# A helical minibinder against a bS18-alanine N-acetyltransferase

The surface covered by this binder combined aromatic side chains, a short helix, acidic strand positions and flanking loops. It belonged to the [ribosomal protein bS18]-alanine N-acetyltransferase of an unclassified Acidobacteriota bacterium. All structures and outcomes here were computed, so each verdict on binding is a prediction from a modelled interface.

Target sequence: MEVRIRKVRKSDVDRIVDIERSWHHLSHWSIDSYYRLLNDDSFTSSFVAELEEESGSNSIVGFVIFHIAADVSEIYNIAVENGHARSGIGKQLMTAAIEESARRKARKVILEVRKSNNPAINFYLGFTFKIAGERKSYYSNPIEDAYVMELDISD

Starting binder: SLLLLFLQFFFRDVMRIKKGNAGDEEEKEKGREEMRKLKEEFLEVAKKYLSEEELKEFDEKAEKMIEII

This is the structural model for those sequences.
Amino acid sequence: MEVRIRKVRKSDVDRIVDIERSWHHLSHWSIDSYYRLLNDDSFTSSFVAELEEESGSNSIVGFVIFHIAADVSEIYNIAVENGHARSGIGKQLMTAAIEESARRKARKVILEVRKSNNPAINFYLGFTFKIAGERKSYYSNPIEDAYVMELDISD
Amino acid sequence: SLLLLFLQFFFRDVMRIKKGNAGDEEEKEKGREEMRKLKEEFLEVAKKYLSEEELKEFDEKAEKMIEII
């Protein structure tokens, strides 16, 4: 199985929404929100993970959405389709976001994560992100604090 | 440009509300109202640095960003 990381296209939006909604405890942004967010290239950067199927067709199995303001890159969402929970796809998506952030001269990458989301926290720790702070009652449905995690990419 | 920098930071603030808010329409509308107030604060600071045309552009684009919530 080969996975390719590429920039998001408008035609990917329905699949991105499907992937996000497959994670029952995540925020479920409306499809309209995703169309608005991903059609405005001036504000976000986005990649998808594209898997070449045995049939010769390609399917989108993961995505990352991030934004750079001055010298700080912020990951807004990163997800891999539940049925393709191979450890390498998430790593490829995060690596692409970090490399693009460095290419665009960001000095750090930051994100928020639910304090209870230990699998995601451990995934970010594996990239040497560090917990840098907290945001009280940041998440809703249910209400939960967030860790703020940072990665220095100045090199 | 300074206009782009103001827009980038405002967008970041919009998205921080969007990312944290998985709630119903009432919570979303509270977030939008919060960001409208913050937009006016941004405009007040930006008056020192941006032209009247740039302030108008910031105002228009910031209102479109708030719709993302």
């Amino acid at each position: 199985m080969e996975v390719r990381i590429r920039k998001v296209r408008k035609s990917d939006v329905d699949r991105i929404v499907d992937i996000e909604r497959s994670w029952h405890h995540l925020s479920h942004w409306s499809i309209d929100s995703y169309y608005r967010l991903l059609n405005d290239d001036s504000f976000t950067s986005s990649f998808v993970a594209e898997l070449e199927e045995e049939s010769g067709s390609n399917s989108i199995v993961g995505f990352v959405i991030f934004h750079i303001a001055a010298d700080v890159s912020e990951i807004y969402n990163i997800a891999v389709e539940n049925g393709h929970a191979r450890s390498g796809i998430g790593k490829q998506l995060m690596t692409a976001a970090i490399e693009e952030s460095a290419r665009r001269k960001a000095r750090k990458v930051i994100l928020e994560v639910r304090k209870s989301n230990n699998p995601a926290i451990n995934f970010y720790l594996g990239f040497t992100f560090k917990i840098a702070g907290e945001r009280k009652s940041y998440y809703s449905n249910p209400i939960e604090d967030a860790y703020v995690m940072e990665l220095d990419i100045s090199d | 440009s300074l206009l782009l920098l103001f827009l980038q930071f405002f967008f970041r603030d919009v998205m921080r509300i969007k990312k944290g808010n998985a709630g119903d329409e009432e919570e979303k509308e509270k977030g939008r109202e919060e960001m409208r107030k913050l937009k006016e604060e941004f405009l007040e600071v930006a008056k020192k640095y941006l032209s009247e045309e740039e302030l108008k552009e910031f105002d228009e684009k910031a209102e479109k960003m708030i719709e993302i919530i």

The binder's first helix ran from the target's F43 and A70, past Y76 and W29, toward E74, E112 and the loop carrying S140. Its third helix reached the target's S33, R36 and F43.

## 1. F11W, G20E, E67D

Binder F11 lay against target L37, F43, T44, H67 and Y76. G20 made a backbone hydrogen bond with target S140, and E67 a salt bridge with target R36. The mutant scored far below the starting design. It had no reliable pose; the indole may have crowded its site, or glutamate disturbed the loop contact, but the effects could not be separated.

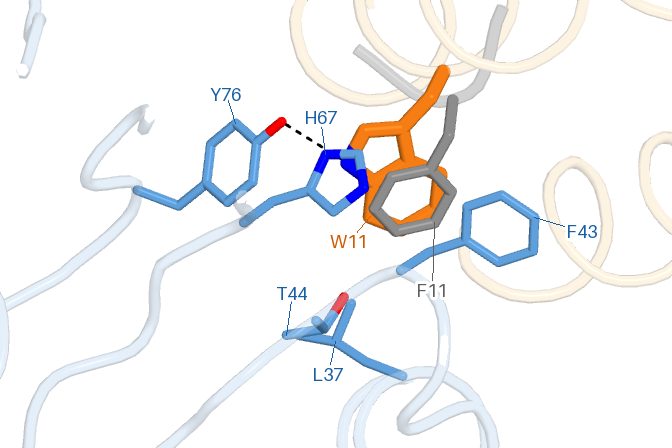
F11W beside target L37, F43, T44, H67 and Y76, with the old side chain gray, the new one orange and target residues blue. Here and below, any dashes link polar atoms that lie close in one sampled model; the text goes by what most predictions agree on, which may be fewer bonds.

## 2. F11H, K19R, E34I, E67Q

Binder F11 and E67 changed again, along with E34, which had no lasting target contact. K19 had touched target W29 and Y76, hydrogen-bonded to the I75 and E112 backbones and formed a salt bridge with E112. This mutant scored above the start and became the best design so far.

H11 kept ring contacts with target F43, H67 and Y76 while hydrogen-bonding to D41 and Y76. R19 bridged both target E74 and E112, as its broad guanidinium allows. These polar gains plausibly explained the result, though neither was isolated. I34 stayed off the interface, and Q67 only grazed target R36.

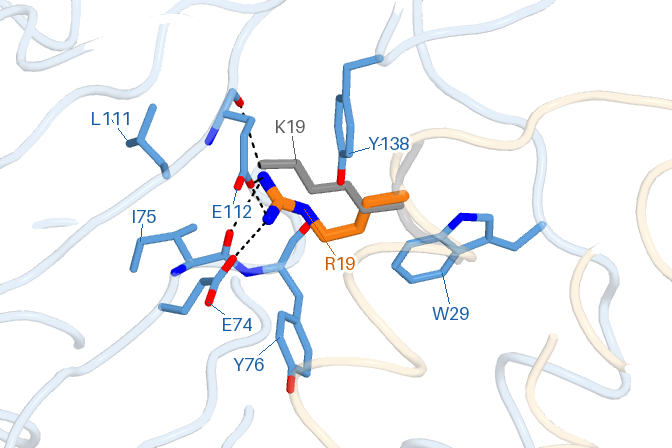
K19R among target W29, E74, Y76 and E112.

## 3. L5W, Q8E, N21D, Q67E

Binder L5 rested on target A70, while Q8 lay against F43, H67 and A69 and hydrogen-bonded to H67 and the A70 backbone. N21 brushed target S27 and S140, and Q67 brushed R36. The result fell far below the best design so far, with no dependable pose. Glutamate lacks glutamine's side-chain donor, so losing the bond to A70 was one possible cause.

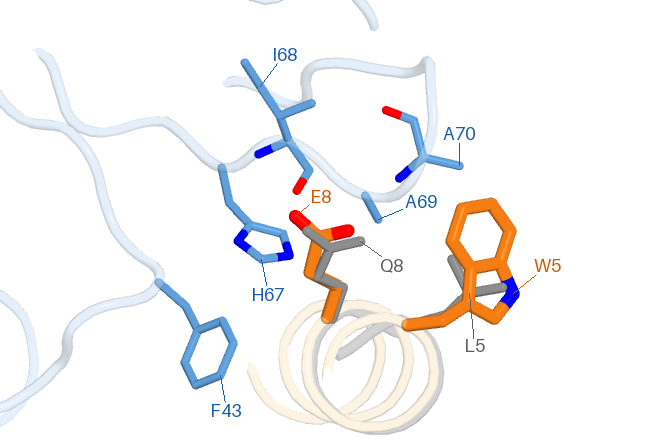
Q8E and L5W, overlaid on the earlier pose, near target F43, H67, A69 and A70.

## 4. K18Y

Binder K18 leaned on target W29 and hydrogen-bonded to S33. The tyrosine mutant scored below the best design so far and was set aside. Y18 kept both interactions, lay against target S33 and added a hydrogen bond to the S30 backbone. Elsewhere, binder Q67 gained a backbone hydrogen bond with target R36, while binder I68 lost contact with target L37. These contacts did not clearly explain the decline.

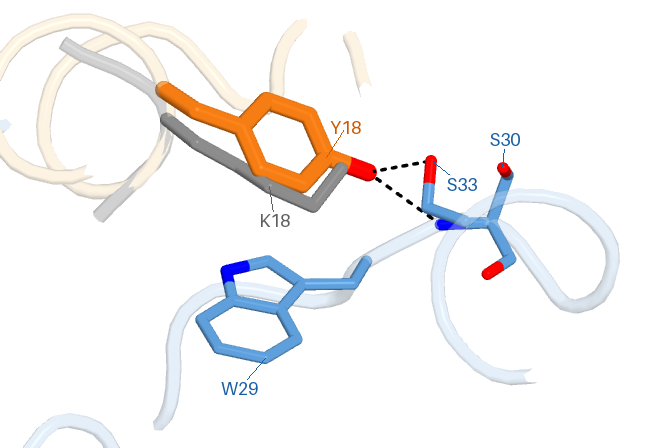
K18Y beside target W29, S30 and S33.

## 5. M15Y, R19N, G20Y, G23S

Binder M15 nestled among target W29, L37 and Y76, R19 paired with E74 and E112, G20 hydrogen-bonded to S140, and G23 skimmed S140 and N141. Replacing them gave a score far below the best design so far. No convincing pose emerged, perhaps because asparagine removed the charge pairing while the tyrosines demanded extra room.

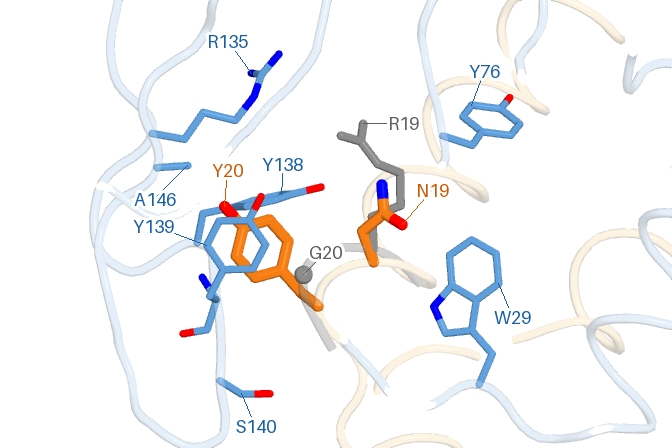
R19N and G20Y, overlaid on the earlier pose, near target W29, Y76, Y138 and S140.

## 6. R12S, I17F, N21H

Binder R12 only grazed target H67, E74 and Y76. I17 had no steady partner, and N21 lightly touched target S27 and S140. Scoring above the best design so far, this mutant took its place.

S12 hydrogen-bonded to target E74, F17 stayed clear of the target, and H21 just reached S140. Binder R16 shifted its packing from target E74 to Y138, and G20 lost one of its bonds to S140. A short hydroxyl side chain may have fitted better than arginine, although the substitutions shared the credit.

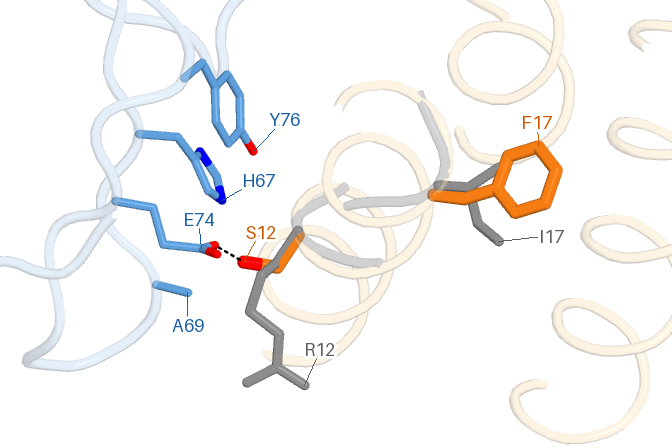
R12S and I17F, shown with target H67, A69, E74 and Y76.

## 7. F9N, S12Y, K28L, Q67H

Binder F9 covered target A69 and A70, S12 bonded to E74, K28 brushed S30, and Q67 rested against R36. The combination came in far below the best design so far.

N9 and L28 held no steady contacts, and the binder's new H67 made a backbone hydrogen bond with target R36. Y12 reached the backbones of target H67, A69 and V72, but binder Q8 lost its hydrogen bonds and L5 left target A70. The bulky tyrosine and the missing phenylalanine may have unseated this end of the helix.

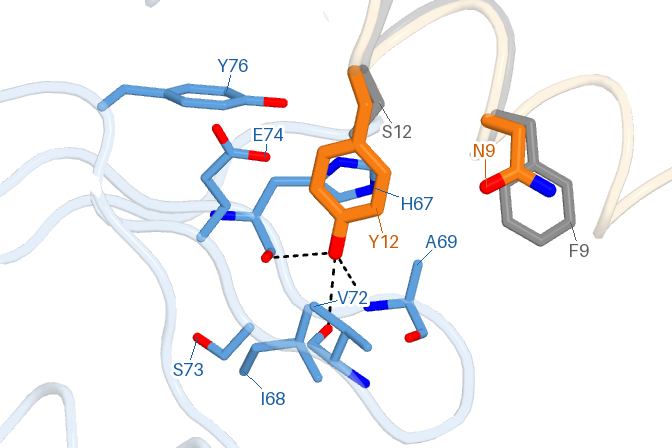
S12Y and F9N near target H67, A69, V72, E74 and Y76.

## 8. L5T, R19M, K28M, Q67M

Binder L5 touched target A70, and R19 lay against W29 and Y76 while pairing with E74 and E112. K28 was marginally near target S30, and Q67 contacted R36. This mutant scored far below the best design so far. T5 and M28 had no stable partners, M67 scarcely reached target R36, and M19 retained only Y76. Losing the salt bridges was a likely cost, which new hydrogen bonds to target W29, S140 and N141 did not offset.

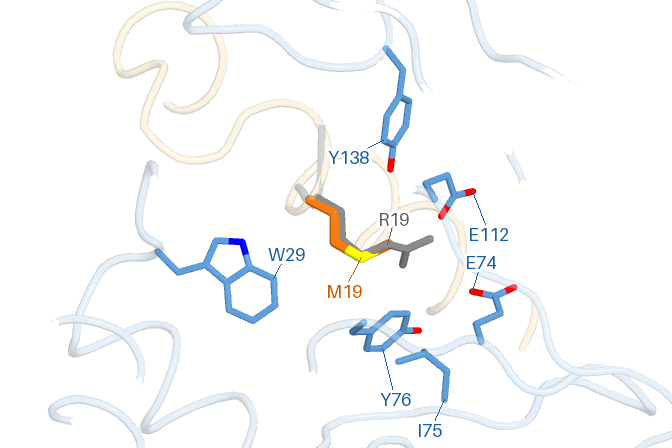
R19M among target W29, E74, Y76 and E112.

## 9. R19P

Here binder R19, the partner of target W29, Y76, E74 and E112, changed alone. Proline put the score far below the best design so far and left no trustworthy pose. It removes both the charge and a helical backbone NH, so the damage could have involved the fold as well as the interface.

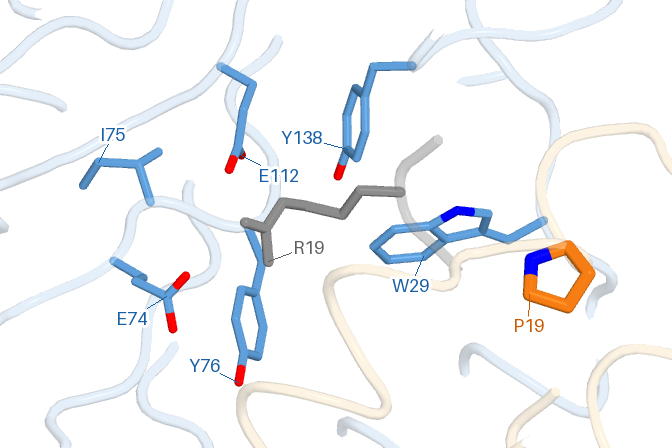
R19P, overlaid on the earlier pose, near target W29, E74, Y76 and E112.

## 10. L7F, M15F, G23V

Binder L7 met target F43, M15 sat among W29, L37 and Y76, and G23 had no persistent contact. With all three enlarged, the mutant scored far below the best design so far. Its placement was uncertain. A rigid ring may have fitted poorly where methionine could bend, though valine could also have strained the binder's loop.

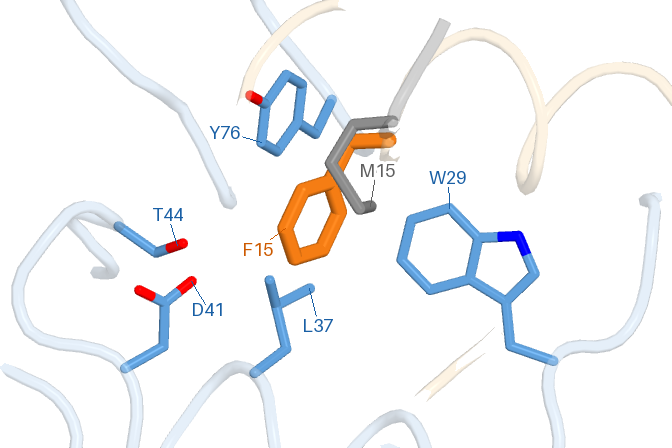
M15F, overlaid on the earlier pose, near target W29, L37 and Y76.

## 11. L7V, F9M, M15I, R16N

Binder L7, F9 and M15 supplied nonpolar contacts around target F43, A70 and W29, respectively. R16 formed a salt bridge with target E74 and engaged Y138, despite the nearby positive R135. The score dropped far below the best design so far, and the model settled on no firm pose. Reshaped packing and the lost charge were both plausible causes.

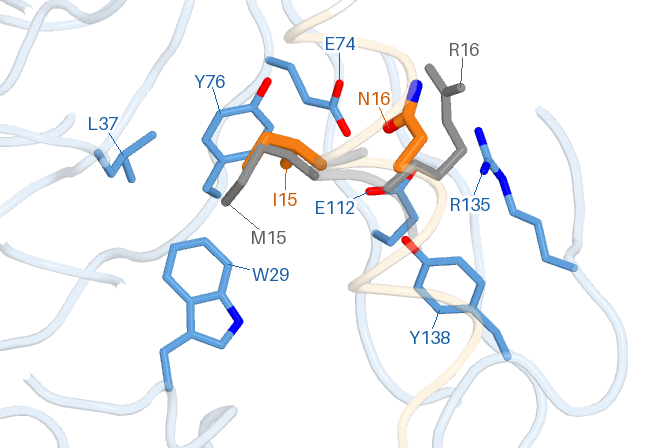
R16N and M15I with target W29, L37, E74, Y76 and Y138.

## 12. F9M, M15L, R19N, Q67V

Binder F9 had covered target A69 and A70, M15 had met W29, L37 and Y76, R19 had bridged E74 and E112, and Q67 had touched R36. Their replacement scored far below the best design so far, without a credible pose. Removing the charge at binder position 19 may have sufficed, so leucine at 15 could not be judged separately.

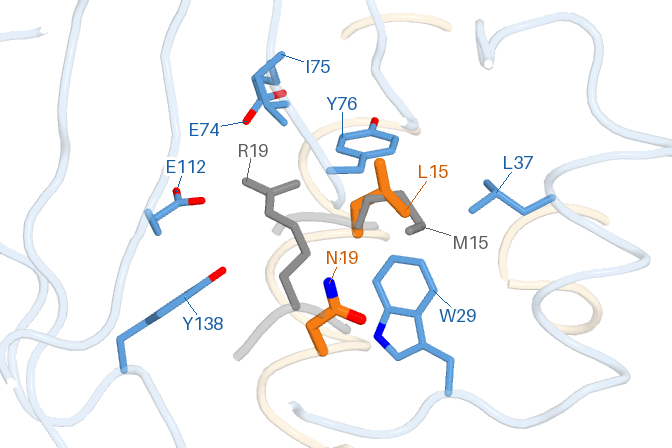
R19N and M15L, overlaid on the earlier pose, near target W29, L37, E74 and E112.

## 13. R16K, M65E, I69M

Binder R16 engaged target E74 and Y138, M65 lay against F43, and I69 brushed S33. The mutant ended far below the best design so far and could not be placed reliably. Lysine preserved the charge but not arginine's flat hydrogen-bonding group, while glutamate brought a charge to a nonpolar contact; either could have hurt.

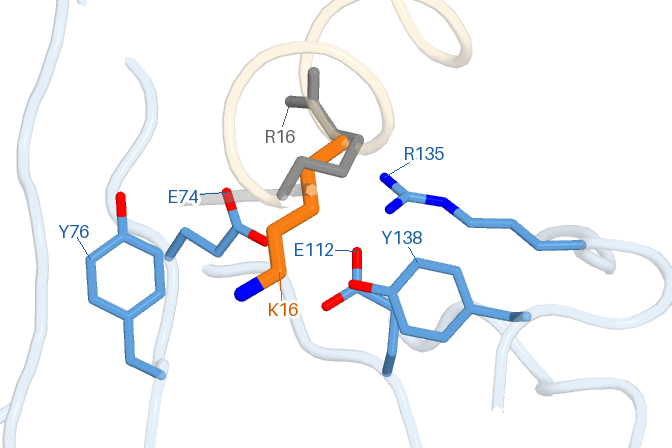
R16K near target E74, E112, R135 and Y138.

## 14. Q8I, G20F, A22H

Binder Q8 hydrogen-bonded to target H67 and A70, G20 to Y138 and S140, and A22 to S140 and N141. These substitutions scored far below the best design so far. No pose was well supported. Isoleucine cannot reproduce the amide's bonding, and larger residues may have obstructed the close approach to the target's loop.

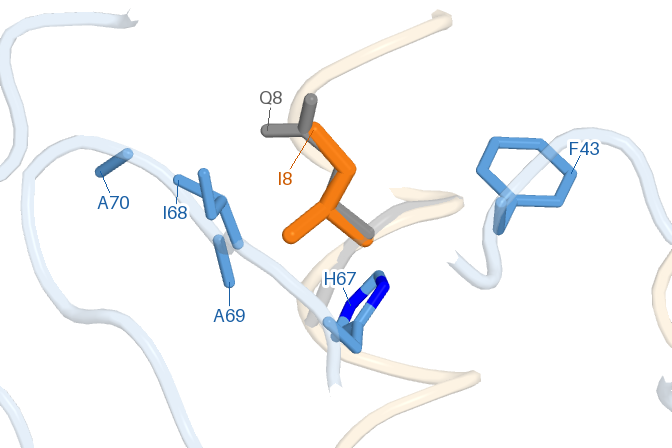
Q8I, overlaid on the earlier pose, near target H67, A69 and A70.

## 15. K18Y

Binder K18, still touching target W29 and bonded to S33, became tyrosine in the design now carrying S12, F17 and H21. The mutant scored above the best design so far and replaced it.

Y18 again lay against target W29 and S33 and hydrogen-bonded to S33 and the S30 backbone. Binder G20 gained a bond to target S140 as A22 lost one. The ring probably suited this aromatic and polar patch, but its contacts matched those in mutant 4 and did not explain the reversal. Its value apparently depended on the surrounding sequence.

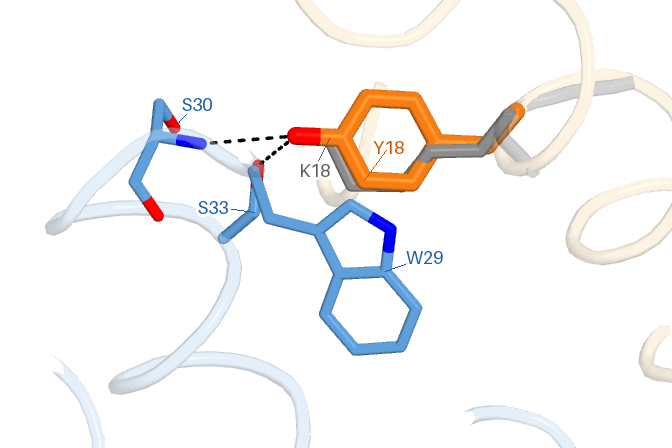
K18Y with target W29, S30 and S33.

## 16. S12L

Binder S12 hydrogen-bonded to target E74. Leucine there scored far below the best design so far. L12 pressed against target H67, A69 and E74 without that bond. Despite some new contacts elsewhere, binder H11 lost its hydrogen bond to target Y76, Q8 its packing against H67, and R16 its packing against Y138. Nonpolar bulk beside the carboxylate probably unsettled the neighbouring interactions.

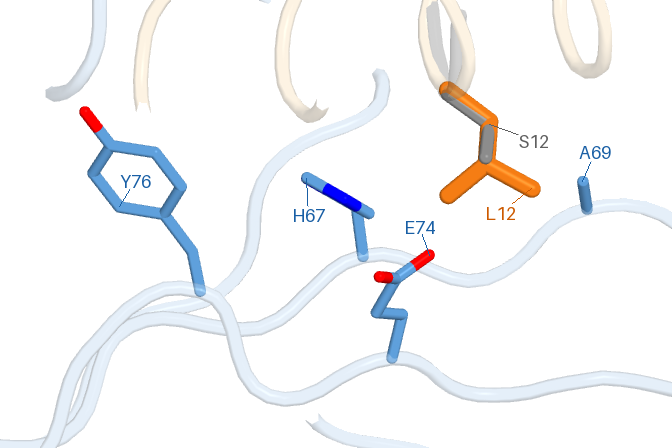
S12L near target H67, A69, E74 and Y76.

## What this target wants from a binder

Mutant 15 was the best overall, scoring far above the start with a confidently predicted interface. It carried F11H, R12S, I17F, K18Y, K19R, N21H, E34I and E67Q.

Final binder: SLLLLFLQFFHSDVMRFYRGHAGDEEEKEKGREIMRKLKEEFLEVAKKYLSEEELKEFDEKAEKMIQII

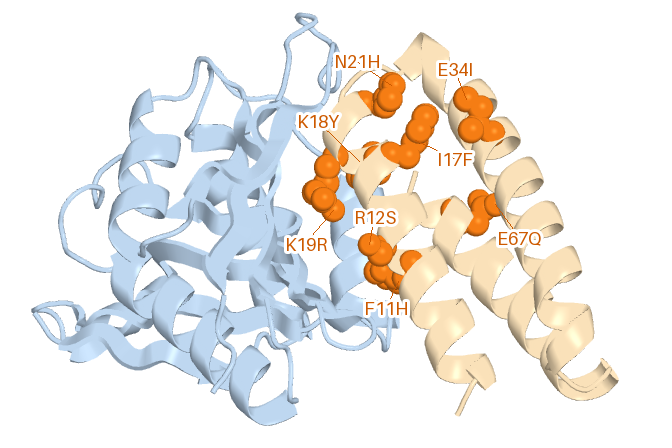
The final complex, with the target pale blue, the binder pale orange and side chains differing from the start as orange spheres.

The predictions favored a first helix matching each patch in turn. Binder L5, L7 and F9 covered target A70, F43 and A69, with the Q8 amide bonding to the A70 backbone. H11 offered a polar ring to target D41 and Y76, and flexible M15 fitted among W29, L37 and Y76. Binder R16 and R19 paired with target E74 and E112, while G20 allowed backbone bonding to the S140 loop. Y18 suited target W29 and S33, though only in the later background. On the third helix, binder M65, Q67 and I68 met target F43, R36 and S33.

The clearest predicted preferences were for small, polar serine over leucine at binder position 12, and against proline at 19. The predictions also disfavored removing the positive charges at 16 and 19, enlarging G20, or replacing Q8 or M15, although that evidence came from combined substitutions.